# A nanobody at the basic face of a DUF448 protein

A phenylalanine sits in a loop of the DUF448 domain-containing protein from a Clostridiales bacterium, a hydrophobic ring on a surface crowded with lysines and arginines. That loop and the neighbouring helical residues formed the site of a 124-residue nanobody design. Every structure and outcome described here came from computational prediction, and none was measured at the bench.

Target sequence: MRKIKNTRKCKGCFQSILKTKENIQENKYIQLVIDKNIKDDNRIVISEKLDIQGMGRTIYLCRKEECIKNAIKKRTIERYYNISLTEEEKEKLKTYAKK

Starting nanobody: DVQLVESGGGLVQPGGSLRLSCAYSGSISDDSLRDWYRQAPGKERELVAGIIIEADIPADSTNYADSVKGRFTISRDSAKNTVYLQMNSLKPEDTAVYYCNAFAGRGGTLKDYWGQGTQVTVSS

Predicted starting complex, target first:
């Protein structure tokens, strides 16, 4: 029996992310999307449960400091959604890094 | 081991065109960012154009700095391991050293690989 693929790629390191109950409980990842209808910094919708649906294409990131820093440094979110992140939004993303 | 080599820079009049090439050699991951940056004297290096390459997706995602949209086009030829920057309607403010960059995996770790740069000068 073939199951629906439960794998995504981190946009900070390109390694595979398995959307398993264990990985979600261990809070290793975030999923995010930009709601273009919102003009302030609440436009970044983030889920630690990886459960965003119905908002178009989403981005996954490992909560490793390196992955979040790489995504900000390389402007991966900005390129993906064709937006500019404010310094406040960048700092918000950094708060999701686990040490 | 991984080398990026730029070519195609030079001196051109305003309104002219240049095509930059970035050939890479060596082994890097199929998933990568392939970018052109530029740095003018006294300014910070800035992203000009980029490609997000995802091995499982047939179409590349491209992006551009606002200052070059509509004038510059980034593309690649995977068979030649080459990324191009077509620069049209060049302006004096486009004068800079242009660098190609790959952000890609090697041995399980993502790294930046930089070319040595090619000078583009737009002057009368």
């Amino acid at each position: 029996m073939r199951k629906i693929k439960n794998t995504r790629k981190c946009k900070g390191c390109f390694q595979s992310i398995l959307k398993t109950k264990e990985n979600i409980q261990e809070n290793k990842y975030i999923q995010l999307v930009i709601d273009k209808n919102i003009k302030d910094d609440n436009r970044i919708v983030i889920s630690e449960k990886l459960d965003i649906q119905g908002m178009g294409r989403t981005i996954y990131l490992c909560r490793k400091e390196e992955c979040i820093k790489n995504a900000i440094k390389k402007r991966t979110i900005e390129r993906y959604y064709n937006i500019s992140l404010t310094e406040e939004e960048k700092e918000k993303l950094k708060t999701y890094a686990k040490k | 081991d991984v080398q990026l080599v730029e070519s195609g820079g030079g001196l051109v009049q305003p309104g002219g065109s240049l095509r930059l090439s970035c050939a890479y050699s060596g082994s890097i991951s199929d998933d990568s960012l392939r970018d052109w940056y530029r740095q003018a004297p006294g300014k910070e290096r800035e992203l000009v154009a980029g490609i997000i390459i995802e091995a499982d997706i047939p179409a590349d995602s491209t992006n551009y700095a606002d200052s070059v949209k509509g004038r510059f086009t980034i593309s690649r030829d995977s068979a030649k391991n080459t990324v191009y920057l077509q620069m049209n309607s060049l302006k004096p403010e486009d004068t800079a050293v242009y660098y190609c960059n790959a952000f890609a995996g090697r041995g399980g770790t993502l790294k930046d690989y930089w070319g040595q740069g090619t000078q583009v000068t737009v002057s009368s």

Numbering runs sequentially along each chain, without an antibody scheme. In the starting model, the binder's Asp31, Leu33 and Leu110 lay against target Phe14, Ile52 against target Arg79, and Phe103 against target Asn70 and Lys74. Binder Asp31, Asp35, Glu54, Asp56 and Asp112 formed salt bridges. All substitutions were made in the binder, and each mutant was compared with the baseline, the best design up to that point.

## The helical side of the site

The mutant combining isoleucine 52 to aspartate with phenylalanine 103 to lysine was predicted to bind less avidly than the baseline. Ile52 in CDR2 had rested on target Arg79, and Phe103 in CDR3 on target Asn70 and Lys74. With both hydrophobic side chains replaced by charges, no reliable pose emerged, and the two effects could not be separated.

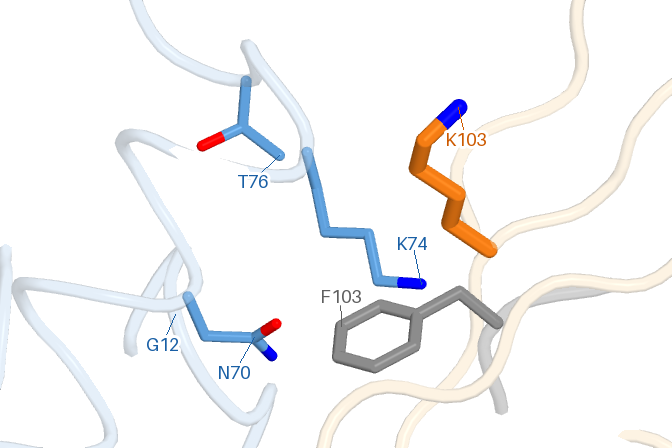
Phenylalanine 103 to lysine near target Asn70, Lys74 and Thr76, with the old side chain gray, the new one orange and target residues blue. These views use one predicted model apiece and draw its polar contacts as dashes; the discussion ignores those that don't recur across predictions.

With isoleucine 52 to valine and glycine 108 to asparagine, binding was expected to decrease. Valine shortened the side chain that had met target Arg79, while asparagine enlarged a CDR3 residue that only grazed target Gln15. The binder's placement became uncertain, and either substitution could have been responsible.

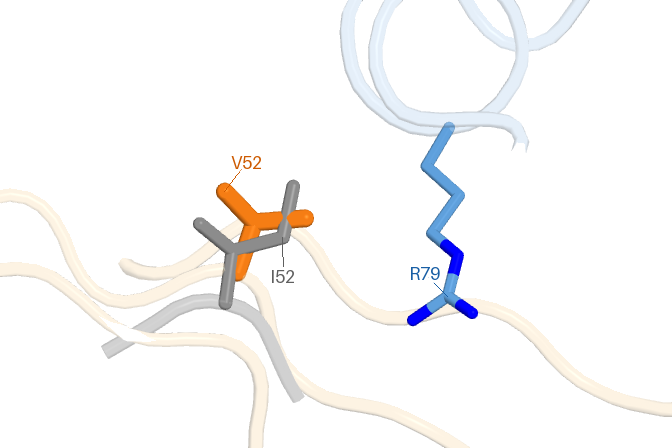
Isoleucine 52 to valine beside target Arg79.

When leucine 33 to glutamate was introduced, predicted binding was greatly weakened. Leu33 in CDR1 had lain against target Phe14 and Lys74, and the mutant had no dependable pose. Although the site was basic, this position probably needed a nonpolar surface, since a carboxylate is costly to bury against an aromatic ring.

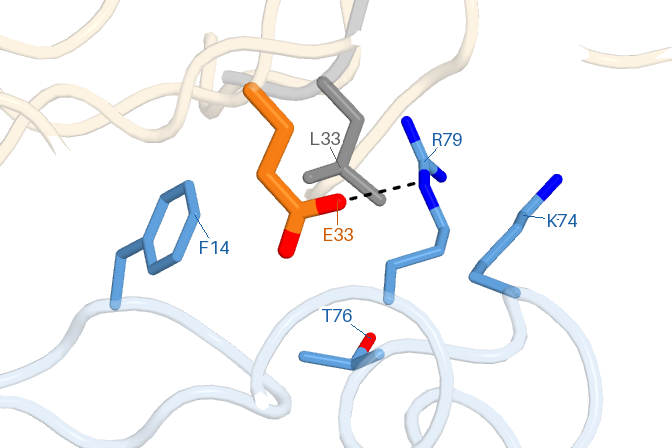
Leucine 33 to glutamate among target Phe14, Lys74, Thr76 and Arg79.

The leucine 33 to isoleucine mutant was predicted to bind more avidly, and it became the baseline. Isoleucine kept the contacts with target Phe14 and Lys74, and binder Asp35 gained a salt bridge to Lys74. Moving the branch closer to the backbone may have refined the fit while preserving its hydrophobic character.

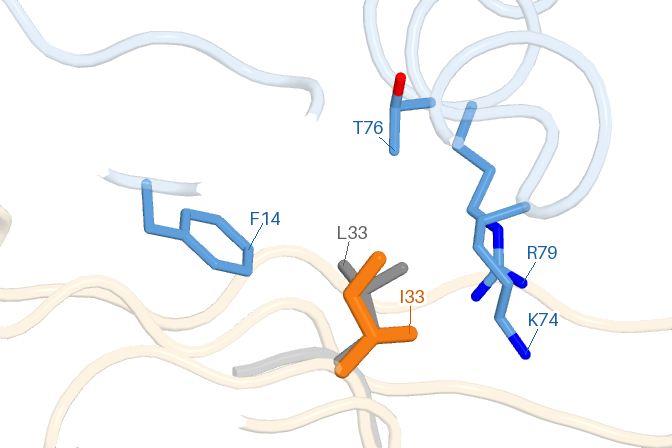
Leucine 33 to isoleucine among target Phe14, Lys74, Thr76 and Arg79.

For phenylalanine 103 to tryptophan, binding was expected to stay about level, so the baseline was kept. The larger ring met the same target residues, Asn70 and Lys74, while the bridge from binder Asp35 to Lys74 disappeared. The extra bulk was accommodated but found no new partner.

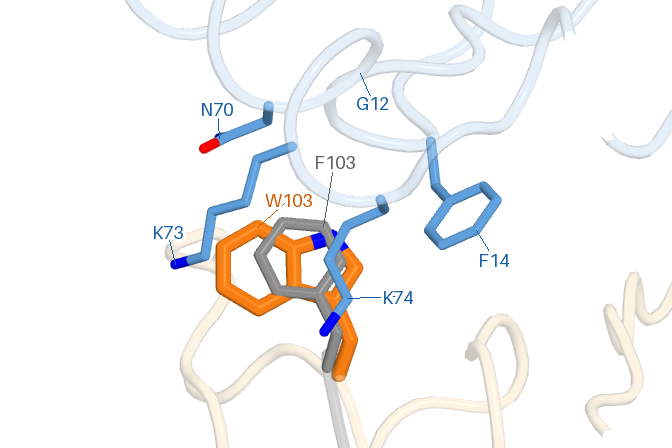
Phenylalanine 103 to tryptophan near target Phe14, Asn70, Lys73 and Lys74.

Introducing isoleucine 52 to tyrosine with aspartate 112 to phenylalanine sharply weakened predicted binding. One substitution put a rigid ring where isoleucine had met target Arg79, and the other removed the CDR3 carboxylate that paired with target Lys73 and Lys74. No trustworthy pose remained to show which mattered more.

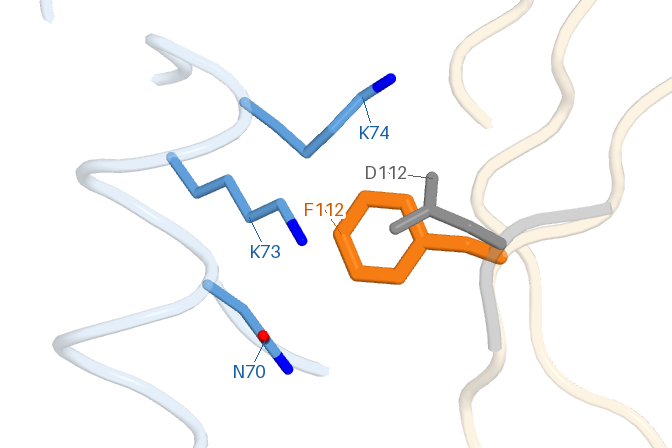
Aspartate 112 to phenylalanine near target Asn70, Lys73 and Lys74.

The mutant carrying serine 32 to tyrosine and aspartate 112 to valine was predicted to bind far less avidly. Ser32 in CDR1 had only brushed target Phe14, and valine could not replace the salt bridges of Asp112. The complex was again poorly defined. A hydrophobic residue at 112 may have been unsuitable beside the target's lysines, but tyrosine could also have crowded the interface.

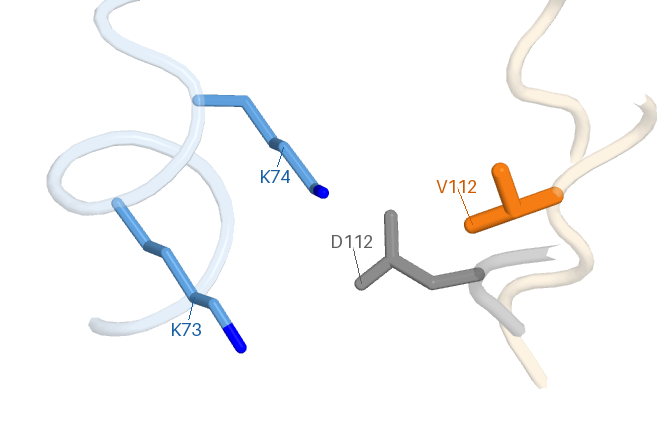
Aspartate 112 to valine beside target Lys73 and Lys74.

## Around the target's Phe14 and Lys74

Once isoleucine 52 to methionine and leucine 110 to methionine were made together, binding was expected to increase, and both were carried forward. Met52 reached beyond target Arg79 to Thr76 and Tyr80, while Met110 in CDR3 kept leucine's contacts with target Cys13 and Phe14. Binder Glu54 also settled against Phe14, although binder Asp35 lost its bridge to Lys74 and framework Asn63 left Arg79. The reach of a flexible, unbranched chain at 52 was a plausible explanation, but neither substitution was tested alone.

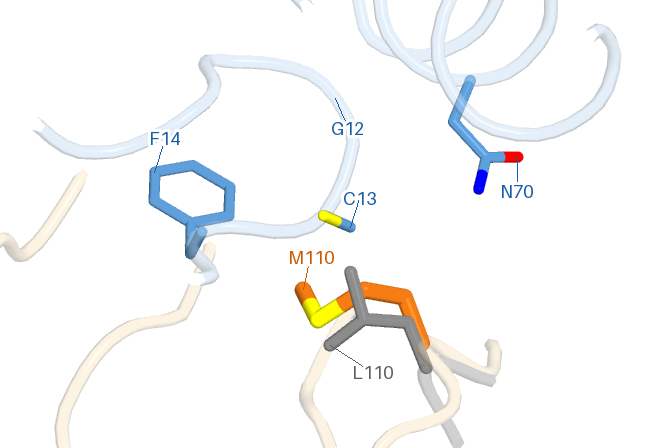
Leucine 110 to methionine near target Gly12, Cys13, Phe14 and Asn70.

Glutamate 54 to proline left predicted binding essentially unchanged and was not retained. The CDR2 glutamate had touched target Phe14 and formed a salt bridge with Lys11, whereas proline made no lasting contact. New interactions may have compensated, as binder Asp56 paired with target Arg8 and binder Ile33 met target Arg79.

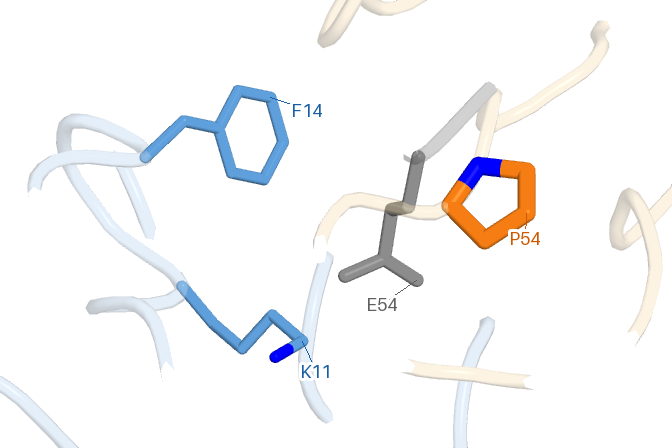
Glutamate 54 to proline near target Lys11 and Phe14.

The asparagine 101 to lysine mutant was predicted to bind much as the baseline did, and was set aside. In CDR3, a hydrogen bond to target Lys74 gave way to a positive charge close to that lysine. Binder Phe103 gained target Phe14 but left Asn70, and binder Ile33 and Met110 lost target Lys74 and Cys13, respectively. These contacts did not explain why the like charges were tolerated.

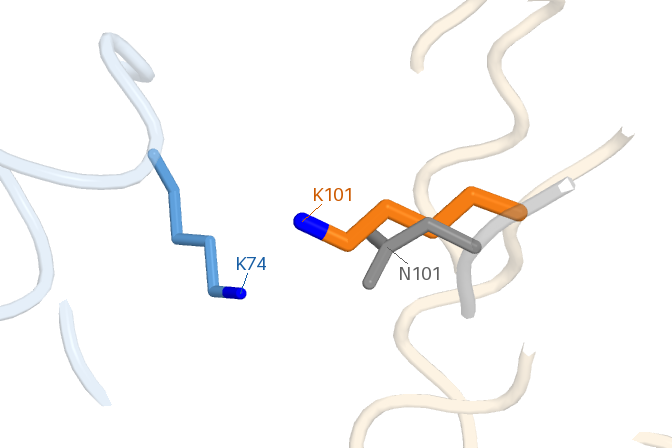
Asparagine 101 to lysine beside target Lys74.

When phenylalanine 103 to tryptophan was made in the methionine-containing baseline, binding was expected to increase, and the substitution was kept. The indole now reached target Phe14 as well as Asn70 and Lys74. Binder Ile33 moved from target Lys74 to Arg79, and binder Asp112 lost its bridge to target Lys73. Since the same substitution had earlier been neutral, the methionines had probably altered the fit enough for the larger ring to span loop and helix.

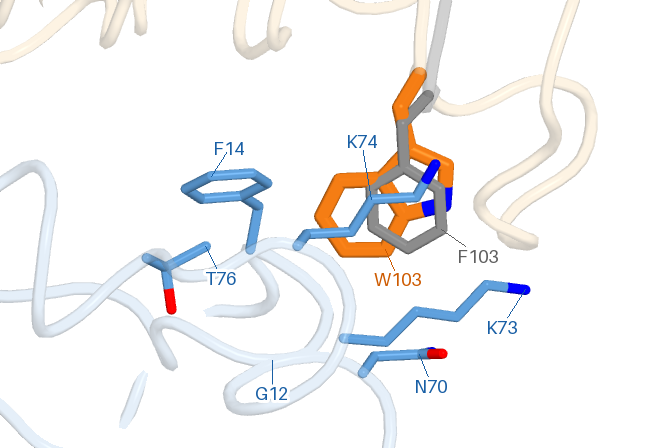
Phenylalanine 103 to tryptophan among target Phe14, Asn70, Lys73, Lys74 and Thr76.

## The charged contacts and their neighbours

Introducing isoleucine 57 to glutamate with threonine 109 to serine improved predicted binding and gave a new baseline. The CDR2 isoleucine had merely skimmed target Lys11, Arg57 and Tyr80. Glutamate formed salt bridges with target Arg8, Lys11 and Arg57, and both lay against Tyr80 and hydrogen-bonded to it. Binder Asp31, Met52 and Asp56 also gained packing against target Lys9, Lys11 and Arg8, respectively. Position 109 in CDR3 made no stable contact before or after, so an acid in this basic cluster was the likelier cause, though it was not isolated.

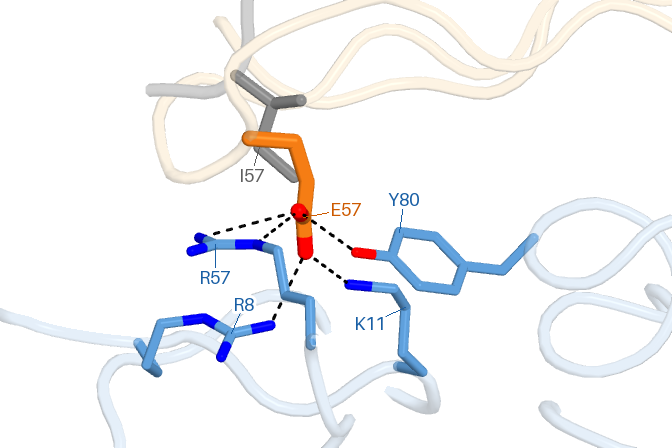
Isoleucine 57 to glutamate among target Arg8, Lys11, Arg57 and Tyr80.

The aspartate 112 to serine mutant was predicted to bind about as avidly as the baseline, which stayed in place. Serine gave up the salt bridge to target Lys74 and formed nothing persistent instead. That bridge therefore appeared dispensable here. The earlier double mutants at 112 may have suffered from hydrophobic replacements, their accompanying substitutions or their different background.

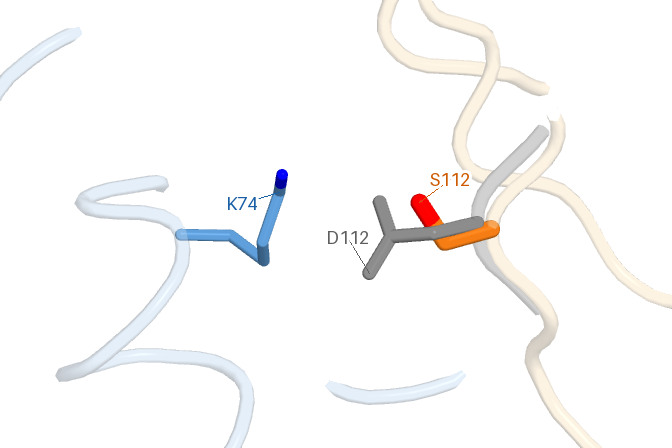
Aspartate 112 to serine beside target Lys74.

With methionine 52 to threonine, binding was expected to decrease. Methionine had by then spanned target Lys11, Phe14, Thr76, Arg79 and Tyr80, whereas threonine scarcely reached Arg79. Binder Asp56 lost target Arg8 and binder Glu54 stopped packing against Lys11, and new CDR3 contacts with target Gly12, Lys73 and Lys74 did not make up the difference. This single substitution suggested that the position needed a long, nonpolar side chain.

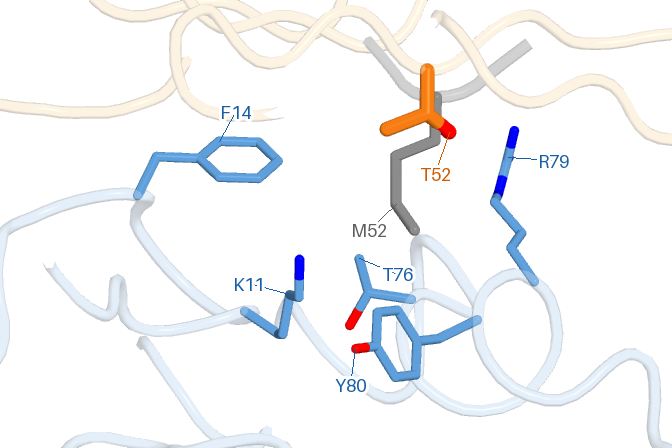
Methionine 52 to threonine among target Lys11, Phe14, Thr76, Arg79 and Tyr80.

Aspartate 35 to glycine greatly weakened predicted binding. The CDR1 salt bridge to target Arg79 vanished, the binder shifted on the target, and binder Asp56 lost its packing against target Arg8 and its backbone hydrogen bond to target Arg57. Asp35 thus seemed to hold the binder's orientation, although glycine's flexibility may also have contributed.

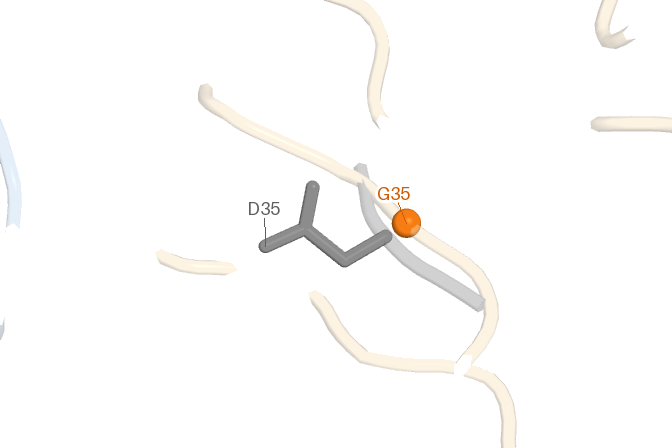
Aspartate 35 to glycine, with the old binder overlaid on the new pose and no target residue near enough to draw.

The asparagine 101 to valine mutant was predicted to match the baseline and was not adopted. Asn101 no longer held its earlier hydrogen bond to target Lys74, and valine made no consistent contact either. Together with the lysine mutant, this suggested a permissive position.

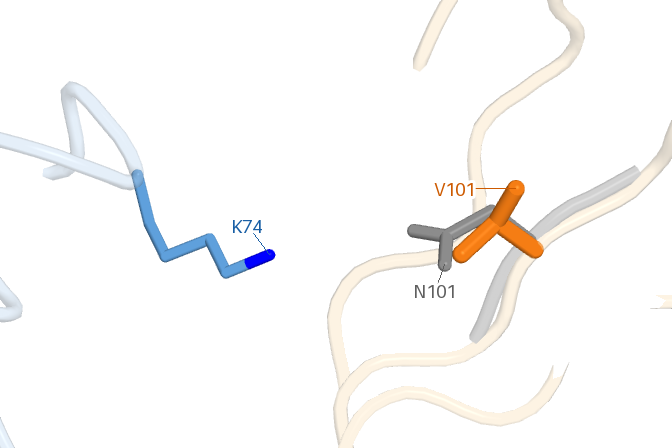
Asparagine 101 to valine near target Lys74.

Once aspartate 31 to lysine was combined with alanine 55 to isoleucine, binding was expected to fall steeply. Asp31 had lain against target Lys9 and Phe14 and formed a salt bridge with Lys9, while lysine made only glancing contact with either. In CDR2, Ile55 met target Lys5, which alanine had hardly reached, and binder Pro58 lost target Arg57. Charge reversal beside Lys9 was the more obvious liability, but the isoleucine could not be excluded.

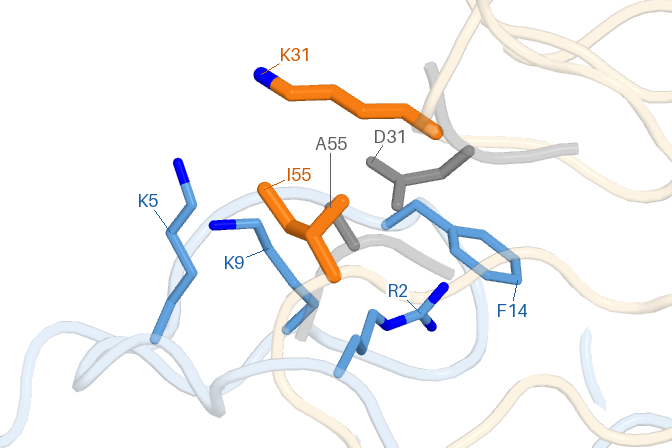
Aspartate 31 to lysine and alanine 55 to isoleucine near target Arg2, Lys5, Lys9 and Phe14.

When serine 32 to aspartate was introduced, predicted binding was essentially unchanged, and the baseline stood. Both residues only brushed target Phe14, though binder Ser61 gained contact with target Arg79. The added acid formed no salt bridge, suggesting that negative charge offered little without a partner in reach.

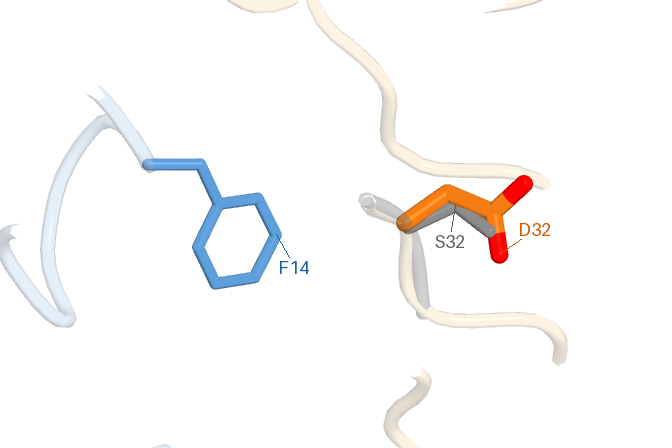
Serine 32 to aspartate beside target Phe14.

The mutant pairing isoleucine 33 to lysine with isoleucine 51 to threonine was predicted to bind far less avidly. Lys33 kept contact with target Arg79 and hydrogen-bonded to target Asn82, while CDR2 position 51 lost its faint contact with Arg79. The binder moved: its Asp31 left target Lys9 and Phe14 for Lys11, and its Glu54 engaged target Arg57 and Tyr80. The loss was consistent with a nonpolar preference at 33, although threonine may have shared the responsibility.

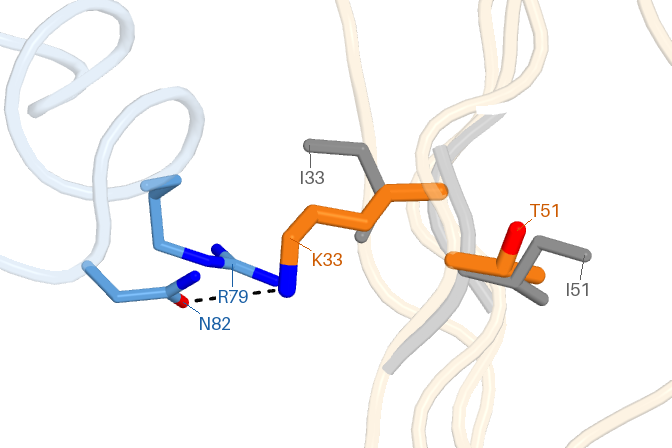
Isoleucine 33 to lysine and isoleucine 51 to threonine near target Arg79 and Asn82, with the old binder overlaid on the new pose.

## The interface as a whole

The best design carried Ile33, Met52, Glu57, Trp103, Ser109 and Met110. It had a confidently modelled interface and was predicted to bind far more avidly than the starting nanobody.

Final nanobody: DVQLVESGGGLVQPGGSLRLSCAYSGSISDDSIRDWYRQAPGKERELVAGIMIEADEPADSTNYADSVKGRFTISRDSAKNTVYLQMNSLKPEDTAVYYCNAWAGRGGSMKDYWGQGTQVTVSS

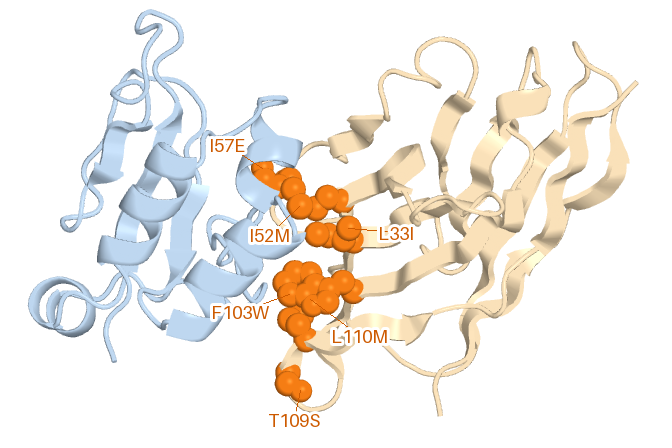
The final complex, with the target pale blue, the binder pale orange and side chains differing from the start shown as orange spheres.

The predictions favored a hydrophobic centre bordered by well-placed acids. In the binder, that centre comprised isoleucine at 33 against target Arg79, a long, flexible methionine at 52 between target Phe14 and Tyr80, and methionine at 110 against target Cys13 and Phe14. An aromatic at 103 completed it, with tryptophan preferred once both methionines were present.

Among the binder's acids, Asp35 opposite target Arg79 had the most direct support. Asp31 at target Lys9 and Glu57 among target Arg8, Lys11 and Arg57 were also favored, on the evidence of double mutants, while Asp56 paired with target Arg8 but was never varied. Binder positions 32, 54, 101 and 112 each accepted at least one substitution with little predicted effect.

The models argued against a charged residue at 33, a short one at 52 and removal of the acid at 35. Less certainly, they disfavored lysine at 31 or 103, aromatics at 32 or 52, and hydrophobic residues at 112. Even on this basic target, they favored acids where a positive partner lay within reach, and nonpolar side chains over the central phenylalanine.